The target is Rotatin from Astrocoeniina.

Target sequence: MDDGINANGKRGKILSPAANCSFAVQPFIKKLGHEVEEIRVRALKNILFKLDHKLVCAVDLVHEKQLLINLLKWFNFSNPPLKSEVLRLLQILSKVGSFI

Starting binder: EEEEEEEEEEEEEEELIFPQIDLIEALLDSGLYEEFEEEIDKRIEEAEKKDTEQAKLELAFYKLFYYLYKGDPEQIKEMIRLIISLLLN

The two are predicted to dock like this:
Amino acid sequence: MDDGINANGKRGKILSPAANCSFAVQPFIKKLGHEVEEIRVRALKNILFKLDHKLVCAVDLVHEKQLLINLLKWFNFSNPPLKSEVLRLLQILSKVGSFI
Amino acid sequence: EEEEEEEEEEEEEEELIFPQIDLIEALLDSGLYEEFEEEIDKRIEEAEKKDTEQAKLELAFYKLFYYLYKGDPEQIKEMIRLIISLLLN
């Protein structure tokens, strides 16, 4: 834990590669919290499709704190669909080496 | 029948709900880290006083948020696993 300077603690750092991959999924992460169920479902399916077809990897997704939050809040909706897929994604994220 | 009011009283008290965190997120986004820690600690303390499954979920959720802020990967994973376990019950 170096304190906040680590070469770049200031700005976030990762910046390059991971940020690029997470950019591809970022719009769908926000939609996971949308009030319209069909929009949430399409977003979840898009993220899963990219992960399952290796267009992104779990390491890229783990940088998105809002992803975890919105996946958990999925269960706040009444009778939410695709619960097993949300749990599967959470389990994958829980097994990634480290969160940054 | 009498199901209509159903959703209001007997429907699933066992349904777990993740609490609202708008204030916590705003404090973090504004760089008000001491205030964030005070708020999260307060919510953790309140959840620890209760002995319900809902309180266990709230506690795990607040700790997850705290560890996401601190960057503690082992604790993050532990809280995710705990939350999954609570949701599968």

None of these binders was made or tested, and all structures and binding effects are predictions.

## F18→N

Problem: What happens when F18→N puts a small amide in a binder loop?

Solution: The candidate scores far below the starting design. F18 lies against target L72 and F75 and forms a backbone hydrogen bond to N76. With asparagine, no reliable binding arrangement emerges, suggesting that the ring is a hydrophobic anchor.

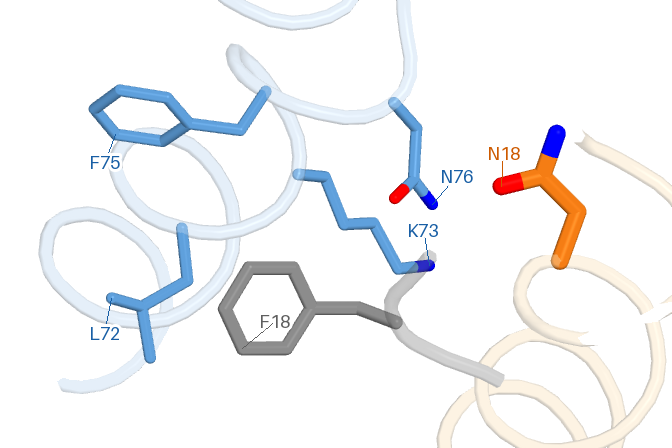
F18→N overlaid on the earlier pose, with the old side chain gray, the new one orange, and target L72, K73, F75 and N76 blue. Throughout, dashed lines are the polar contacts of just the one model drawn; some don't hold up in repeat predictions, and the text doesn't count them.

## F61→Y

Problem: How does F61→Y, adding a hydroxyl in binder helix 4, fare?

Solution: It ranks higher and becomes the running best. Either ring meets target L72. Elsewhere, binder L16 gains contact with target N76, while binder I17 meets target F75 and forms a backbone hydrogen bond to N76. These loop contacts may outweigh a lost backbone hydrogen bond between binder L68 and target K65.

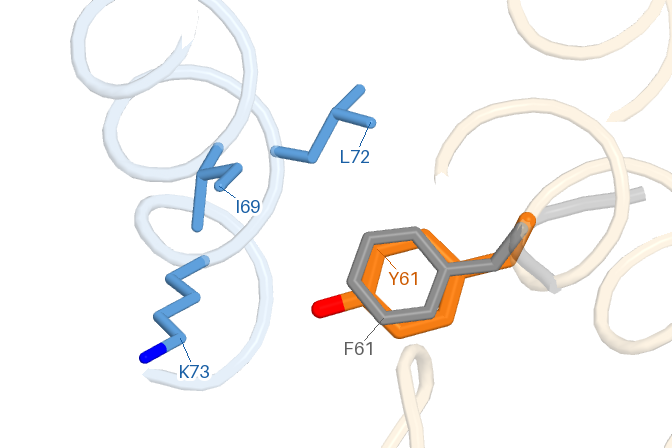
F61→Y beside target I69, L72 and K73.

## L87→Y

Problem: What does L87→Y, introducing a ring in binder helix 5, do?

Solution: It is predicted to weaken binding greatly. Leucine touches target F75 and L87, whereas tyrosine keeps only L87. The binder's L16 and I17 contacts also vanish. The ring probably fits poorly, despite gains that include a salt bridge from binder E15 to target K83.

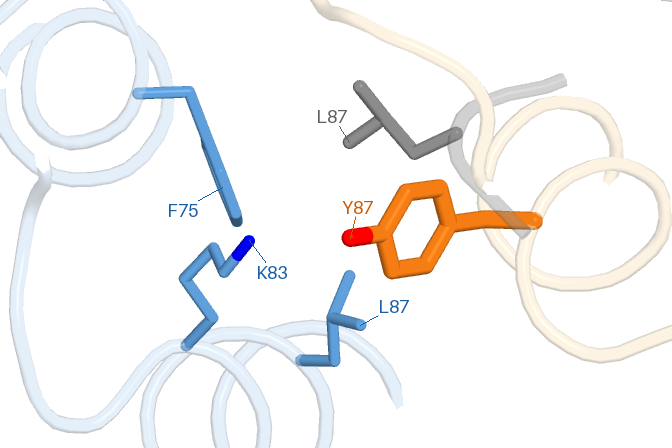
Binder L87→Y with target F75, K83 and L87.

## F18→S

Problem: How does the binder loop respond to serine, through F18→S?

Solution: The candidate ranks far lower than the running best. As with asparagine, the binder cannot be placed with confidence. A small polar group presumably cannot replace the ring's cover of target L72 and F75.

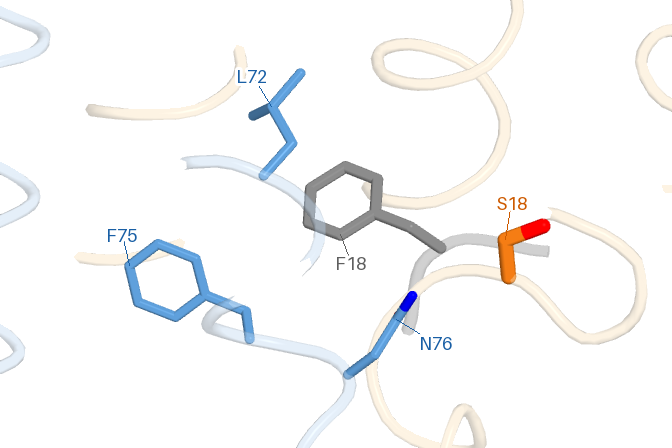
F18→S near target L72, F75 and N76.

## I84→V

Problem: What follows when I84→V trims one carbon from a side chain in binder helix 5?

Solution: The edit is expected to help and is carried forward. Valine retains isoleucine's contacts with target L90 and Q91 and adds target L87. Still branched and hydrophobic, the smaller residue may let the helices sit together more snugly.

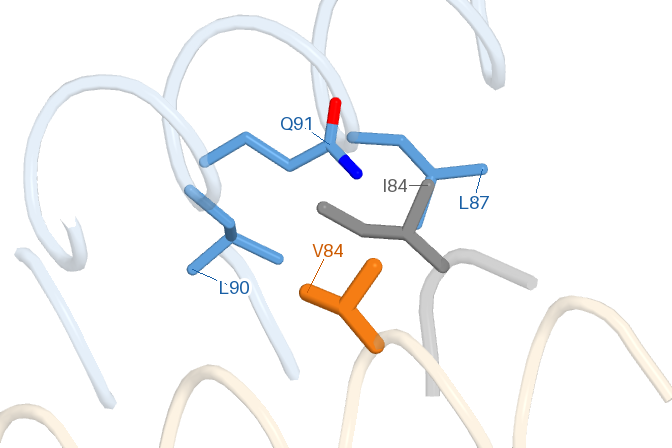
I84→V among target L87, L90 and Q91.

## L64→A

Problem: Where does L64→A, leaving just a methyl at this site in binder helix 4, rank?

Solution: It ranks lower. Both residues only graze target L72, but the binder shifts, trading its L16 and I17 contacts for new hydrogen bonds to target N76 and L72. Leucine's bulk may support the earlier arrangement.

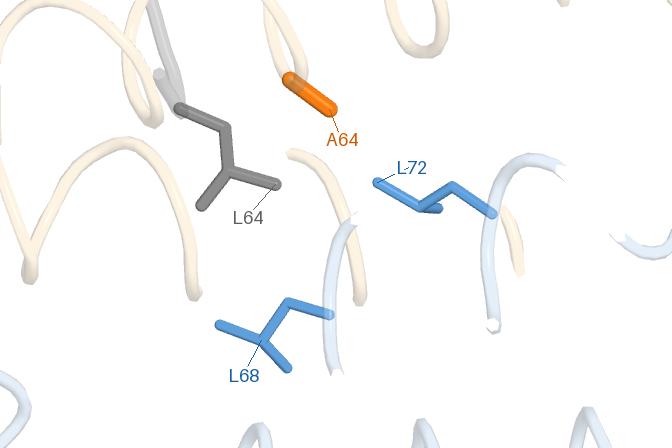
L64→A beside target L68 and L72.

## E74→L

Problem: What is the effect of E74→L, which removes a negative charge from binder helix 5?

Solution: It is expected to hurt. Neither glutamate nor leucine touches the target consistently, so the contacts do not explain the result.

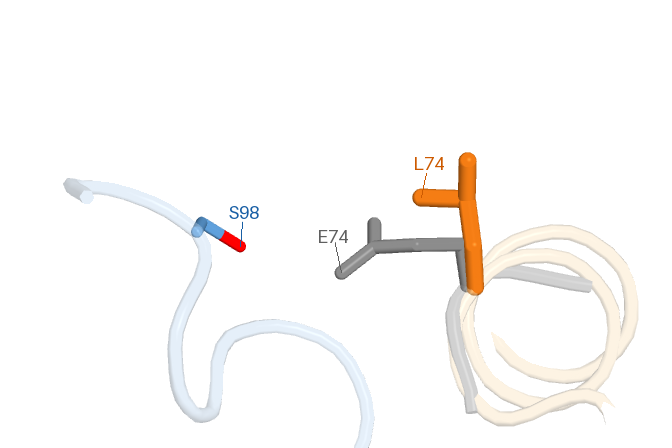
E74→L with target S98.

## R81→T

Problem: How does R81→T, a short neutral replacement in binder helix 5, compare?

Solution: It scores far below the running best. Arginine rests against target S94 and hydrogen-bonds to its backbone. Threonine hardly reaches S94, and the binder's L16 and I17 contacts disappear. Arginine's long reach probably helps hold the binder in position.

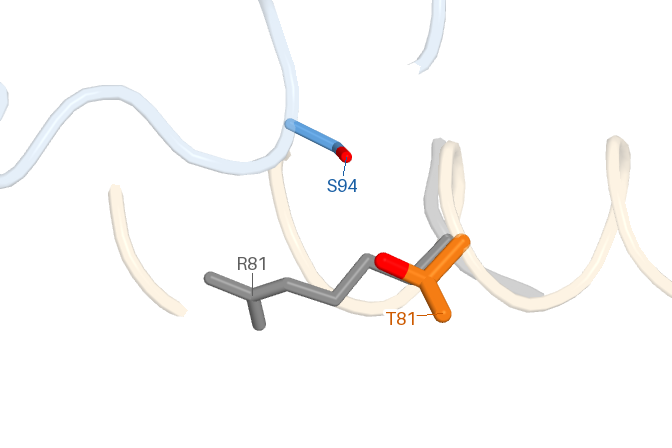
R81→T beside target S94.

## K77→L

Problem: What comes of K77→L, exchanging charge for a hydrophobic group in binder helix 5?

Solution: Predicted binding weakens sharply. Lysine contacts target S94 and V96 and hydrogen-bonds to the V96 backbone. Leucine instead meets target V62, G97 and I100 in a shifted pose, with losses at binder L16, I17 and V84. Its side chain cannot donate a hydrogen bond, which may explain the slippage.

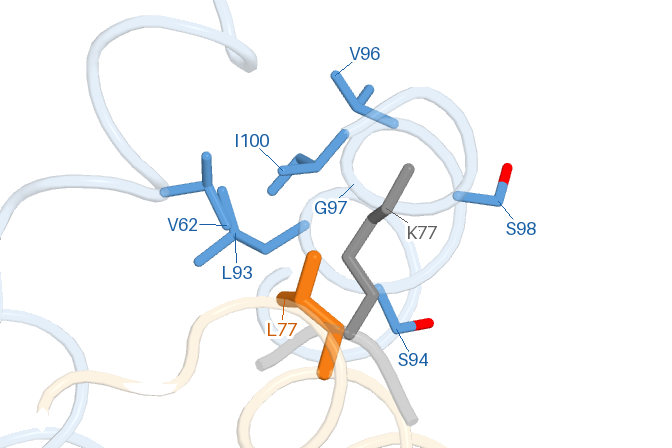
K77→L with target V62, S94, V96, G97 and I100.

## L88→V

Problem: Does L88→V, shortening a side chain near the binder's end, change the ranking?

Solution: The candidate ranks about level, and the edit is not kept. Valine preserves leucine's contact with target L87, so either seems adequate. A new contact between binder L28 and target K65 brings no evident advantage.

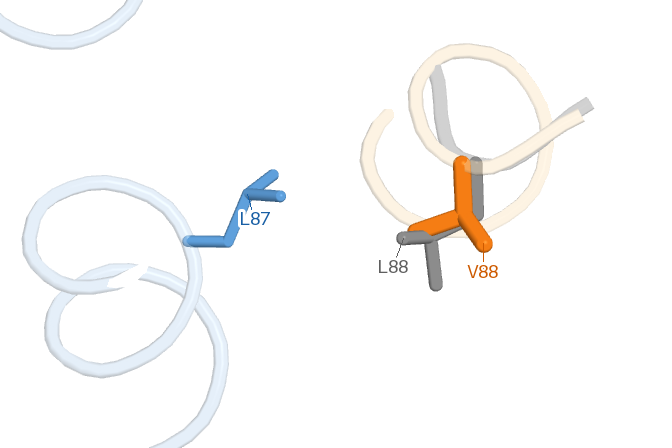
L88→V beside target L87.

## K70→Y

Problem: What happens with K70→Y, an aromatic replacement in binder helix 4?

Solution: It scores below the running best. Neither residue engages the target steadily. Binder Y69 gains contact with target K65 while binder L68 loses target L68, so the cost may be indirect.

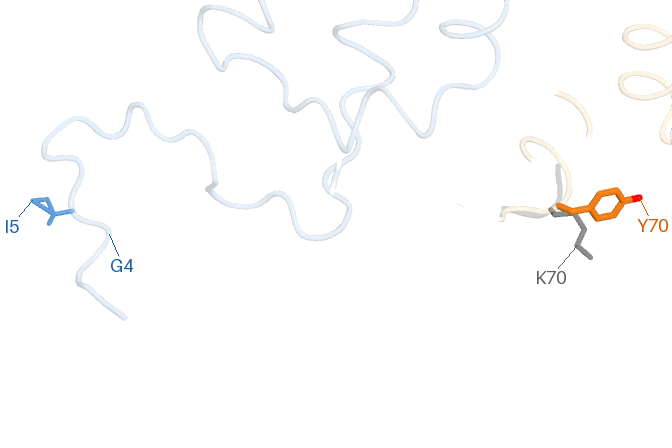
K70→Y with target G4 and I5.

## P73→I

Problem: How does P73→I, replacing a proline in binder helix 5, fare?

Solution: It is predicted to strengthen binding and joins the running best. Proline has no lasting target contact, whereas isoleucine reaches target V62 and H63. In binder helix 2, E25 also gains target I69, L28 meets target K65, and D29 forms a salt bridge with that lysine. The broader interface plausibly explains the gain.

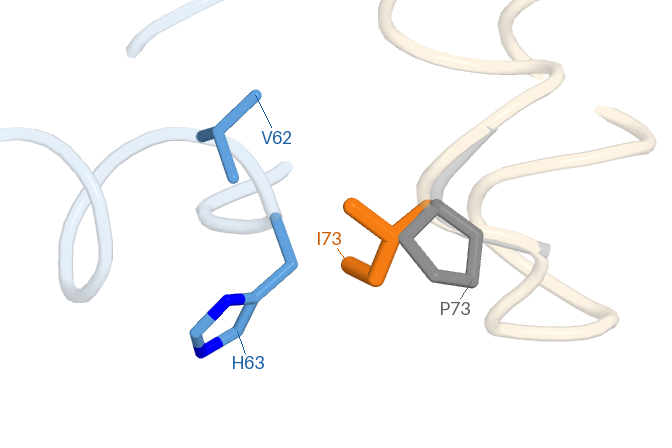
P73→I beside target V62 and H63.

## F18→P

Problem: What does F18→P, placing a rigid nonpolar residue in the binder loop, do?

Solution: The candidate ranks much lower. Proline keeps target F75 and the backbone hydrogen bond to N76 but loses L72, and binder I17, I21 and L28 also shed contacts. Together with asparagine and serine, this suggests that the site needs a large hydrophobic surface.

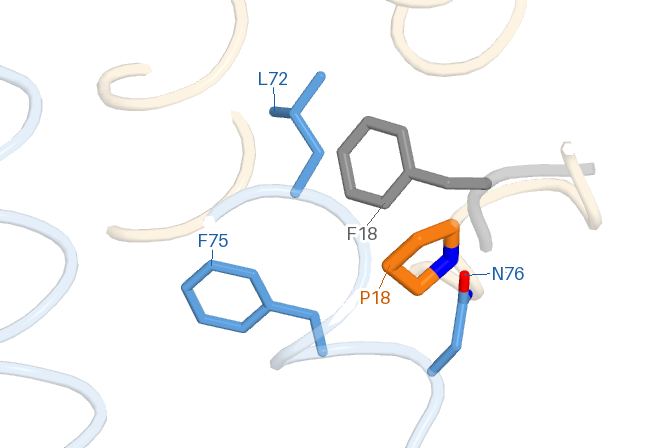
F18→P near target L72, F75 and N76.

## Y61→I

Problem: What follows when Y61→I swaps a ring for a branched chain in binder helix 4?

Solution: The edit is expected to hurt considerably. Tyrosine sits against target L72, which isoleucine only brushes. The binder shifts, gaining contacts at P19, L64 and L68 but losing others at I17, I21 and L28. Since phenylalanine also reaches target L72, an aromatic ring's length appears important.

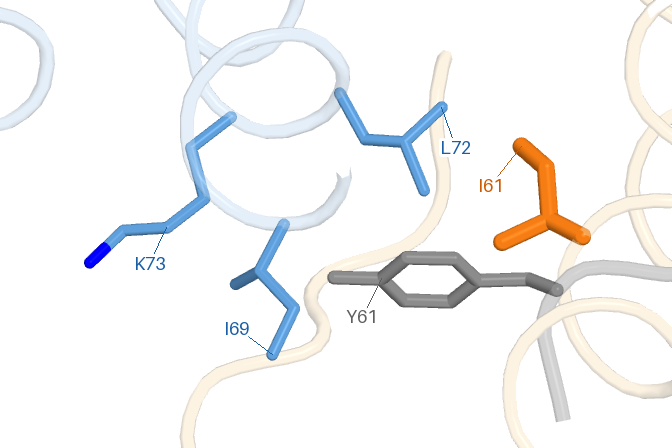
Y61→I beside target I69, L72 and K73.

## L16→Y

Problem: Where does L16→Y, adding a ring to the binder loop, place the candidate?

Solution: It scores far below the running best. Leucine nestles against target N76, while tyrosine makes only glancing contact. The ring may fit less well, though this alone hardly explains so large a drop.

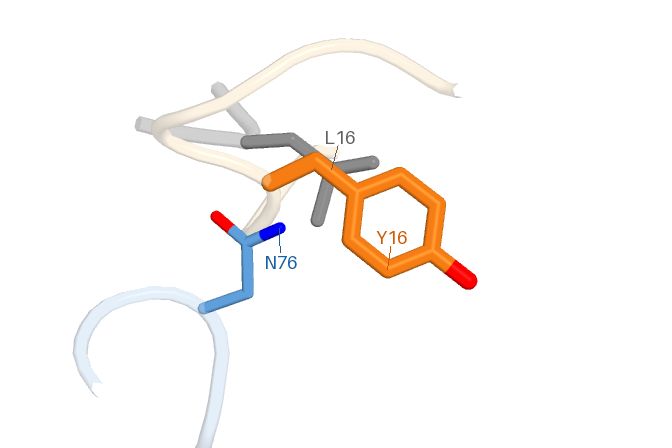
L16→Y near target N76.

## L88→F

Problem: How does L88→F, enlarging a side chain in binder helix 5, compare?

Solution: Much weaker binding is predicted. Phenylalanine presses against target L87, which leucine now touches only lightly. However, binder I17 loses its backbone hydrogen bond to target N76, and binder E25 and L28 lose target I69 and K65, respectively. Given that valine is tolerated, extra bulk may unsettle distant contacts.

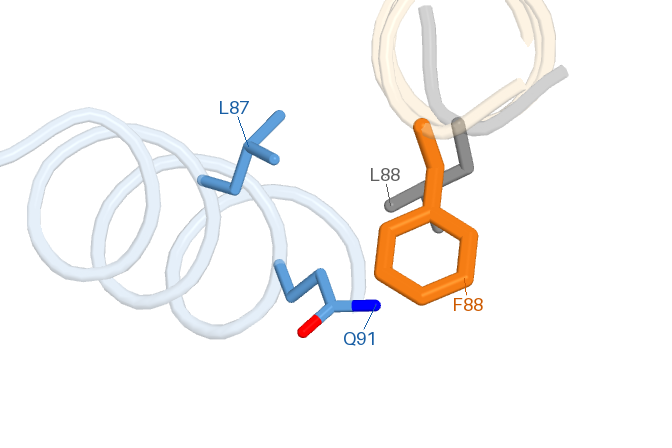
L88→F beside target L87 and Q91.

## I80→Y

Problem: What is the effect of I80→Y, putting a hydroxyl-bearing ring midway along binder helix 5?

Solution: It ranks far lower. Isoleucine fits among target L68, L90 and S94, but tyrosine yields no dependable pose. This largely hydrophobic site probably cannot accommodate the ring or its polar tip.

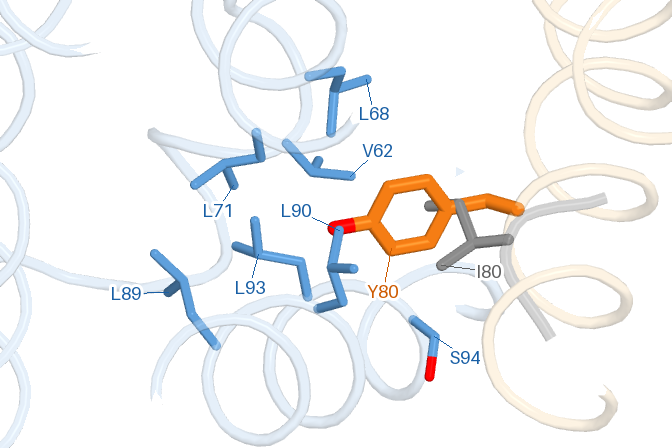
I80→Y with target L68, L90, S94 and their neighbors.

## What the target wants

The best design carries F61→Y + I84→V + P73→I and scores far above the start, with a confidently predicted interface.

Final binder: EEEEEEEEEEEEEEELIFPQIDLIEALLDSGLYEEFEEEIDKRIEEAEKKDTEQAKLELAYYKLFYYLYKGDIEQIKEMIRLIVSLLLN

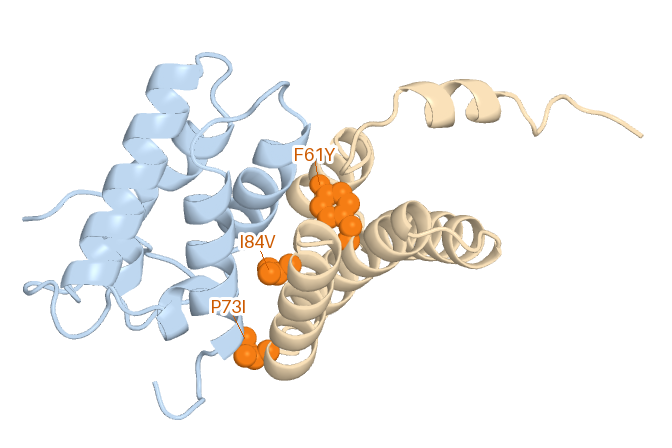
The final complex, with the target pale blue, the binder pale orange and side chains that differ from the start as orange spheres.

The predictions favor hydrophobic cover of target L72 and F75, centered on aromatic binder F18 and Y61 and supported by aliphatic I17, I83 and L87. Beside this patch, target N76 takes a leucine at binder position 16 and backbone hydrogen bonds from I17 and F18. Around target L90, the preference is for compact branched side chains, binder I80 and V84. Leucine suits binder position 64, and isoleucine at 73 extends the interface to target V62 and H63.

The favored polar contacts come from long binder K77 and R81, which reach the target backbone at V96 and S94. Binder E25 and D29 pair with target K73 and K65, though no edit tests those acids directly.

The predictions argue against shrinking binder positions 18, 61 and 64, putting rings at 16, 80, 87 or 88, and shortening the hydrogen-bond donors at 77 and 81. They also favor keeping charged binder K70 and E74, although neither steadily touches the target.